# Nanobody replacements against thiamine-phosphate synthase

The target is thiamine-phosphate synthase from Nitrospinota.

Target sequence: MKGYGNPESQVENPPDPHPLENFRLYIITDRHLLPEQQFLPAVESALRGGARAIQVREKDLSPADLLALARRLRELTRTYGARLLINDRADIAVMAEADGVHLTEASAPAGEVRKRFPGLLIGVSTHSQEKAREAEEQGADFITFGPVFDTPSKREYGPPLGLERLREVARCVRLPVLGLGGIKKTQAASVREQGAFGVALISGIWNSLDIQQETFEYLRILSEVTHS

Starting nanobody, numbered sequentially: QVQLVESGGGMVQPGGSLRLSCAASGFTISSYSLSWVRRAPGKGPEWVSYIYSFSDLTLYADSVKGRFTISRDNAKNTLYLQMNSLKPEDTALYYCARDNGGGGGMAYWGQGTQVTVSS

Co-folded model of the target and the binder:
């Protein structure tokens, strides 16, 4: 051993990042809000703005077309170190090498999905405290809770749940809670003030004139410790 | 317009069989994963079974494994639940459900079909 005593060999990899470190802003796709040729550039603009958690939610794609889109988005999100989740379709999430699946009211329960697909992050859409507790008990990694504010797409299903219900849910479960539904930039701080981990958005990003800048501004607001 | 119409329910003795149907319109069932859910008298909704759209993998609640089989016929745009070895505790209103695409997590439901298992 010329030149030194005991070499310090670091054989352990650094700890993996917390799976949800990037989920302050959770962006849900809706390609119909964009011209077809602008969809992937728009997603990249959000990633350039700092988005690191994307859900593929494209209701009308065939399974084969959804897998193809998910694979293209996987390549793009991998470039930025972002998490990719697939709506409902845990089998497609595995085939596309996505990070997770987002389950809904009609999906299999999180506990069953965990057993069958143990490597996936699991998010769950919830609309009540009871369902939020159930999702936690079944081993979900995070939930969305909403709609928090009025949104045209959800008016036929009843009134928005509001900030008070969001606060109650955020206090009753330990897992991260993301507010969803009608959350404008001016309201994002109020959502965090209730104890939500972050927000989930659809149209609030894709309808923006400058997606990169809008994404940056949401993240700045959501990352600040609440002071108002 | 998305519609789901369940049928095939009825009265049956314990140990009997029924096949439920869920006729879908306004969408192609091969493009969506689908569920069966039931509501027994005085109880909340209970998930029964699930079929994935791409892989055709199936999942079942422990209470029905080995007795119930979920399947679909893409040409008829119809989901099925074959129920064998029926027990009185299977008495419920049975619904099929489709996910409405994730953002709010809400589902489309049918009207339900009643299954009654009694001697």

Every structure and binding outcome here is computed rather than measured.

## Trial 1: G101Q

Problem. In the binder's CDR3, G101 hydrogen-bonds through its backbone to target R57. Is the G101Q variant likely to gain or lose affinity?

Solution. It is predicted to gain affinity and becomes the baseline. The pose shifts, and Q101 rests against target K59. This packing may outweigh the loss of hydrogen bonds to target R57 and D88.

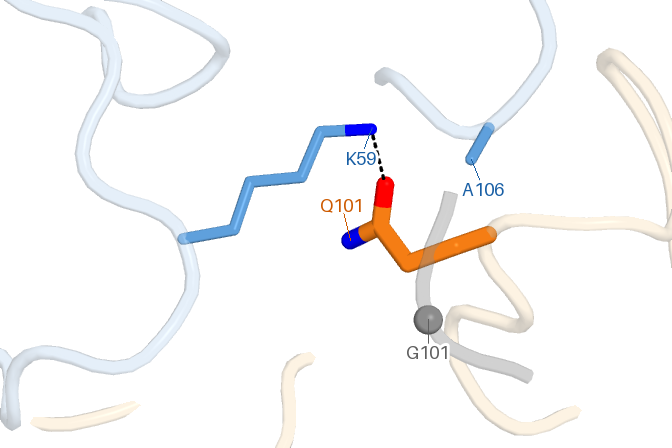
G101Q near target K59 and A106, with the old binder overlaid on the new pose (old side chain gray, new orange, target blue). These views use one predicted model apiece and draw its polar contacts as dashes; some don't hold up in repeat predictions, and the text doesn't count them.

## Trial 2: F54Y, L57Y, Q101L

Problem. In CDR2, F54 lies against target P63, A64, L67 and M95, and L57 against target F117. Binder Q101 meets target K59. Do F54Y, L57Y and Q101L tighten or loosen binding?

Solution. Predicted binding loosens greatly. No reliable pose emerges. The tyrosines may crowd their nonpolar partners, but no replacement is isolated.

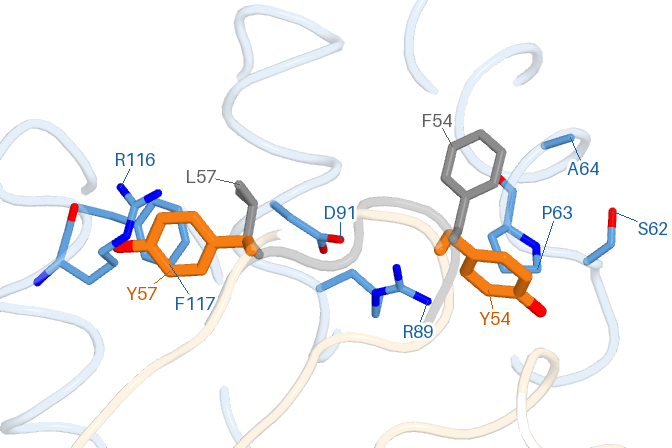
F54Y and L57Y overlaid on the earlier pose, near target P63, A64 and F117.

## Trial 3: Y50V, S55K, D99Y

Problem. In CDR2, Y50 touches target A108 and S55 hydrogen-bonds to target D91. CDR3's D99 meets target A106, near the like-charged D88. After Y50V, S55K and D99Y, does the nanobody bind more or less avidly?

Solution. Far less avidly, the prediction suggests. Its placement is uncertain. Lysine could complement target D91 in charge yet be too long, though either other replacement may be responsible.

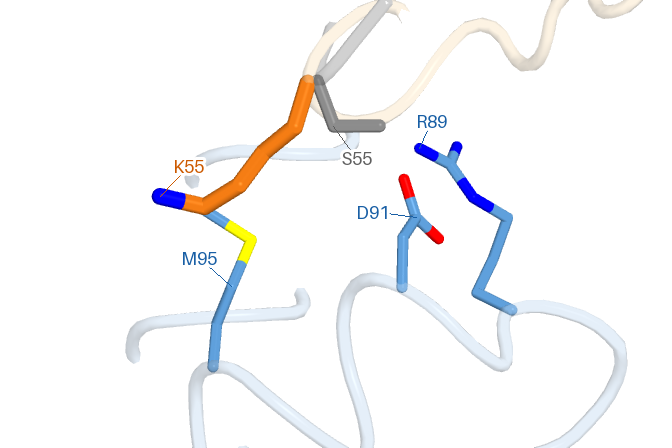
S55K overlaid on the earlier pose, near target R89, D91 and M95.

## Trial 4: F54I, L59W, M106K

Problem. Binder F54 covers the nonpolar patch around target L67, CDR2's L59 leans on target R116, and CDR3's M106 has no lasting partner. Is combining F54I, L59W and M106K deleterious to binding?

Solution. Yes, it is predicted to be severely deleterious. No dependable complex is found. Isoleucine may cover the patch less well than a flat ring, although the effects cannot be separated.

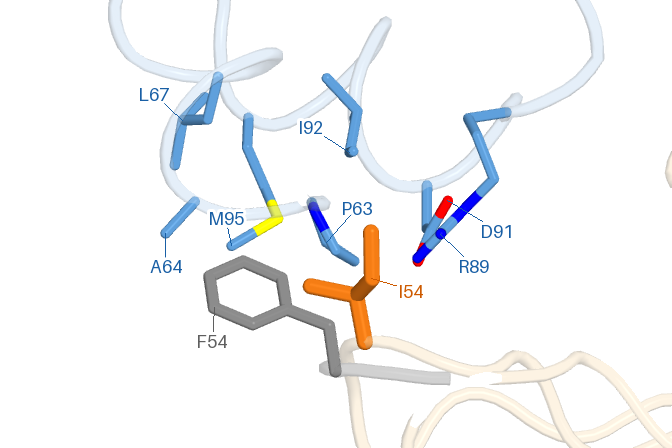
F54I overlaid on the earlier pose, near target P63, L67 and M95.

## Trial 5: Y52R, F54V, T58L

Problem. In CDR2, Y52 contacts target R89, D91 and F117, F54 covers the nonpolar patch, and T58 grazes target R116. Assess whether Y52R, F54V and T58L together raise or lower affinity.

Solution. Computed affinity falls sharply. The binding geometry is unresolved. Removing both rings plausibly costs packing, and arginine may repel target R89.

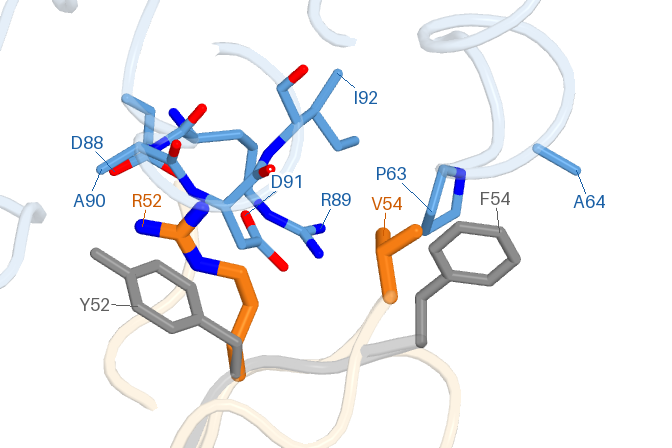
Y52R and F54V overlaid on the earlier pose, near target P63, R89 and D91.

## Trial 6: S33D, S55T, L57I

Problem. CDR1's S33 makes no consistent contact, while binder S55 hydrogen-bonds to target D91 and binder L57 touches target F117. With S33D, S55T and L57I, is binding tightened or loosened?

Solution. Tightened, in the prediction, and this becomes the baseline. D33 forms a salt bridge with target R89, despite nearby target D88. T55 keeps the D91 bond, and I57 reaches target R116 as well as F117. Binder Y50 regains its hydrogen bond to D88. Charge pairing and broader packing may both contribute.

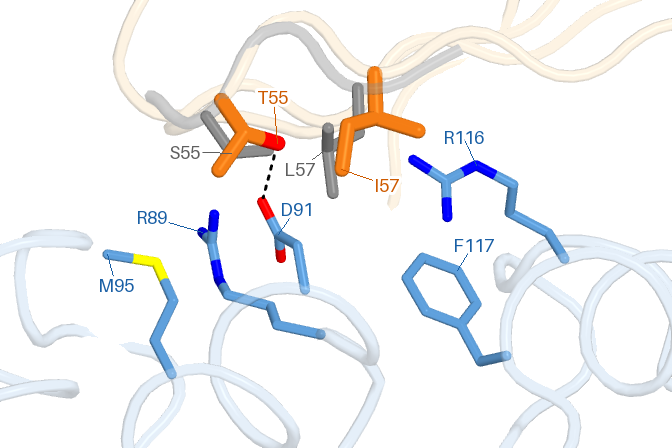
L57I and S55T near target D91, R116 and F117.

## Trial 7: L34M

Problem. CDR1's L34 has no regular contact with the target. After L34M, does the nanobody bind more or less avidly?

Solution. More avidly, as modelled, so M34 joins the baseline. It also lacks a steady partner. Binder Q101 gains a backbone hydrogen bond to target N87, while binder Y50, Y52 and N100 lose contacts with target D88, R89 and K59, respectively. The benefit is presumably indirect, perhaps through repacking beneath the loops.

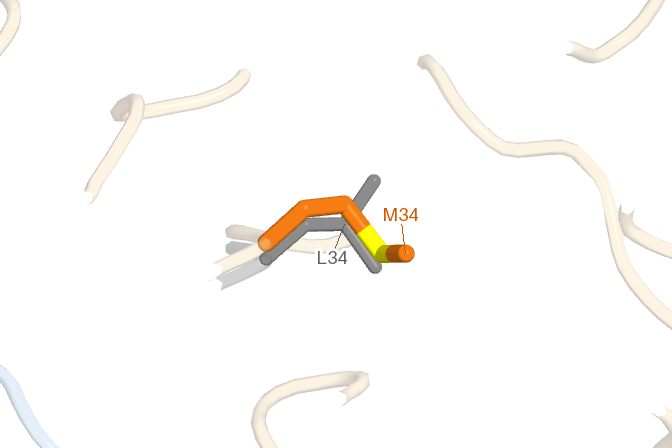
L34M, with no target residue close enough to draw.

## Trial 8: T55S, I57L, D99E

Problem. Binder T55 hydrogen-bonds to target D91, I57 lies against target R116 and F117, and D99 sits near target D88. Are T55S, I57L and D99E jointly deleterious?

Solution. Yes, strongly so for predicted binding. No trustworthy pose results. Serine and leucine both support a pose in earlier designs, so suspicion falls on the longer acid near D88, though D99E is not tested alone.

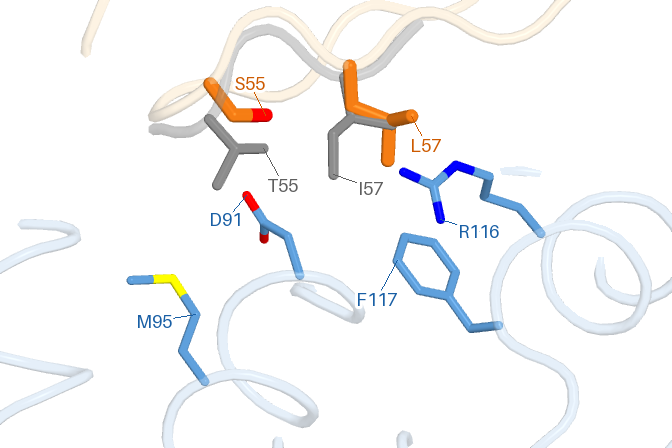
I57L and T55S overlaid on the earlier pose, near target D91, R116 and F117.

## Trial 9: D99R, Q101V, G103D

Problem. In CDR3, D99 neighbors target D88, Q101 hydrogen-bonds to target K59 and N87, and G103 brushes target R57, K59 and T104. Is a variant with D99R, Q101V and G103D likely to gain or lose affinity?

Solution. It is expected to lose a great deal. R99 hydrogen-bonds to the backbone of target A106, and D103 forms salt bridges with R57 and K59. However, V101 loses glutamine's bonds, and binder F54 parts from target M95. Such losses may outweigh the new charge pairs.

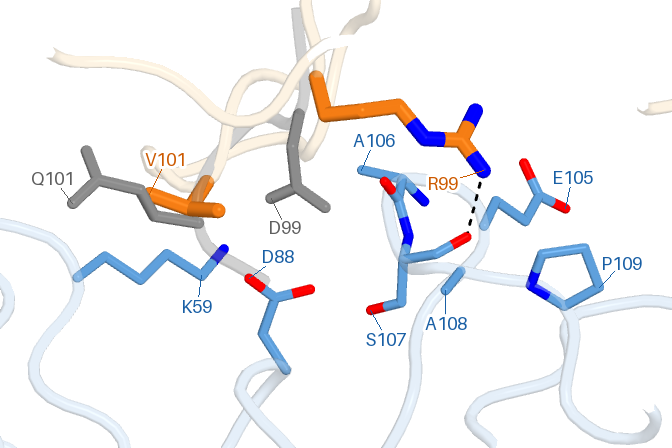
Q101V and D99R near target K59, D88 and A106.

## Trial 10: F54Y, M106E, A107I

Problem. Binder F54 nestles among target P63, A64, L67, I92 and M95. In CDR3, M106 and A107 skim target E105 and A106, respectively. Do F54Y, M106E and A107I tighten or loosen binding?

Solution. They loosen it, by the prediction. I107 settles against A106 and E106 finds no stable partner, while Y54 retains only P63 and A64. Its hydroxyl may suit the nonpolar patch poorly, though the other replacements could share the blame.

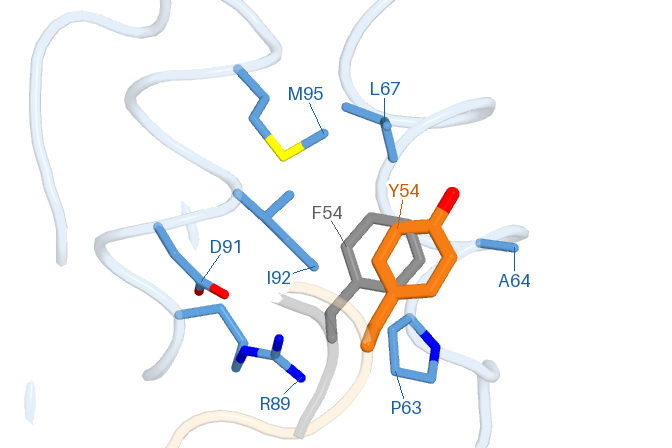
F54Y near target P63, A64, L67, I92 and M95.

## Trial 11: M106S

Problem. Binder M106 makes only glancing contact with target E105. After M106S, is binding more or less avid?

Solution. Much less avid, as computed. S106 holds no steady contact. Binder Y52 trades target A90 for R89, and binder F54 loses target M95. Methionine's own contact does not explain so large an effect; it may help shape CDR3.

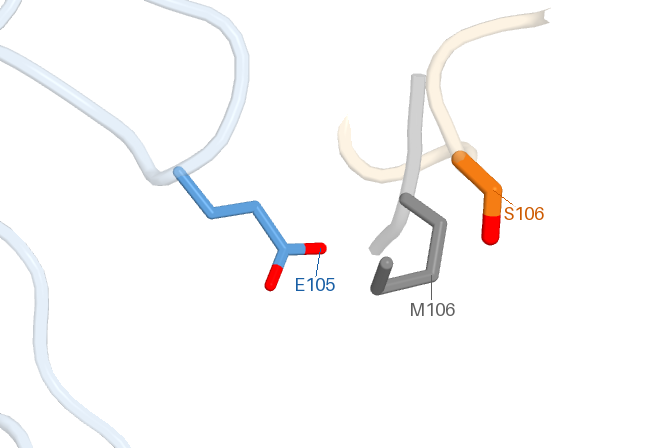
M106S near target E105.

## Trial 12: S31I

Problem. CDR1's S31 hydrogen-bonds through its backbone to target R89. Is S31I deleterious to binding?

Solution. Yes, it is predicted to be highly deleterious. The nanobody cannot be placed reliably. Isoleucine has the same backbone groups, so its branched bulk may crowd the site or distort the loop.

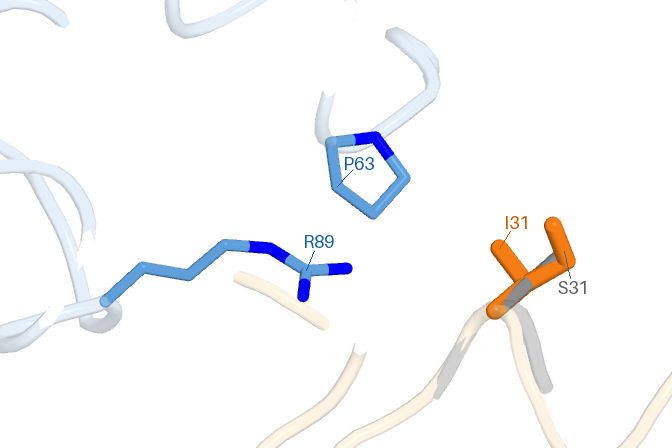
S31I overlaid on the earlier pose, near target P63 and R89.

## Trial 13: D99K, Q101V, M106L

Problem. Binder D99 lies near target D88, Q101 bonds to target K59 and N87, and M106 grazes target E105. Assess whether D99K, Q101V and M106L together raise or lower affinity.

Solution. Predicted affinity drops steeply. K99 forms a salt bridge with D88, but the pose shifts and neither V101 nor L106 keeps hold of the target. Relieving the repulsion apparently cannot offset the other changes.

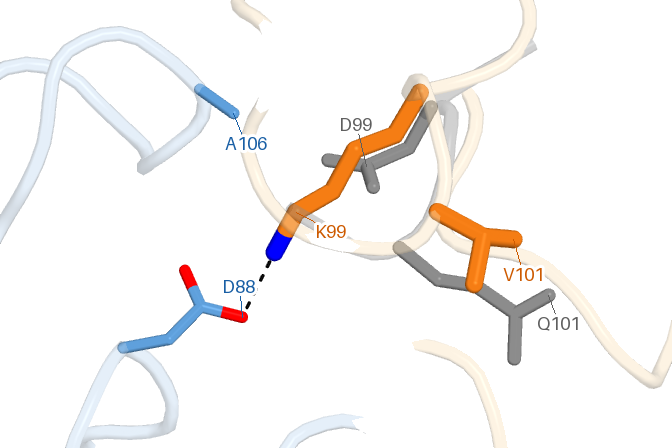
Q101V and D99K near target D88 and A106, with the old binder overlaid on the new pose.

## Trial 14: D33E, T55R, I57Q

Problem. Binder D33 pairs with target R89, T55 bonds to target D91, and I57 rests on target R116 and F117. With D33E, T55R and I57Q, is binding tightened or loosened?

Solution. Greatly loosened, in the model. No convincing arrangement appears. Longer side chains may overshoot their partners, and glutamine gives up nonpolar surface, but their separate effects are unknown.

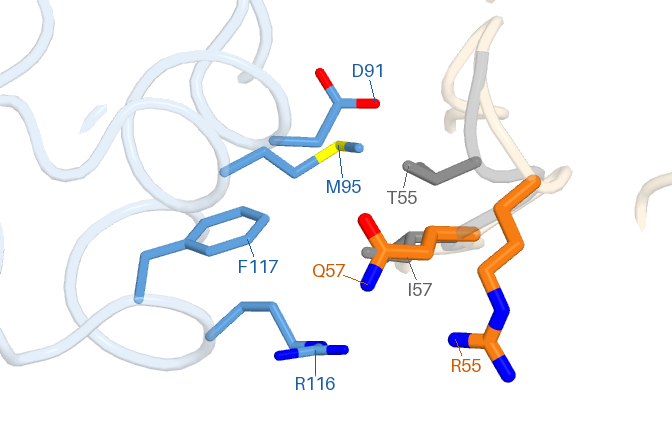
I57Q and T55R overlaid on the earlier pose, near target D91, R116 and F117.

## What the predictions favor

The best design carries S33D, L34M, S55T, L57I and G101Q. It is predicted to bind far better than the start, with moderate confidence in its interface.

Final sequence: QVQLVESGGGMVQPGGSLRLSCAASGFTISSYDMSWVRRAPGKGPEWVSYIYSFTDITLYADSVKGRFTISRDNAKNTLYLQMNSLKPEDTALYYCARDNQGGGGMAYWGQGTQVTVSS

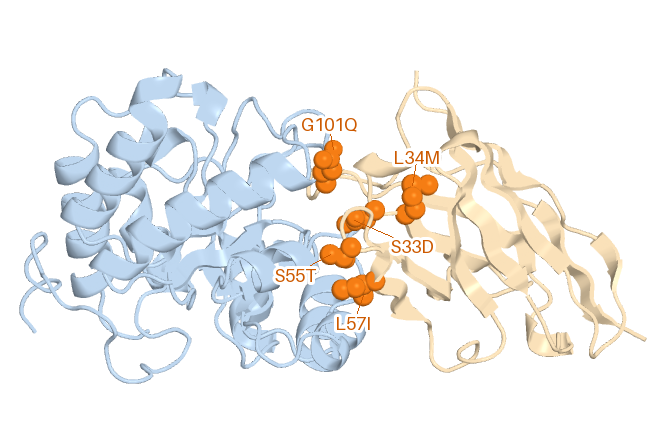
The final complex, target pale blue and binder pale orange, with side chains that differ from the start as orange spheres.

The predictions favor a CDR2 rich in aromatic packing: F54 on the target's nonpolar helical patch, Y52 against target A90, D91 and F117, and Y50 against target S107 and A108. Beside these, they favor a small hydroxyl side chain at 55 for target D91 and aliphatic residues at 57 and 59 along target R116. Aspartate at 33 complements target R89, and glutamine at 101 engages target K59.

Methionine is preferred at binder positions 34 and 106 despite little direct contact. The clearest replacements to avoid are S31I and M106S, each tested alone. Replacing F54, D99 or Q101, or putting a long basic residue at 55, also fares poorly, though that evidence comes only from combinations. Added salt bridges do not ensure better predicted binding when existing packing and hydrogen bonds are lost.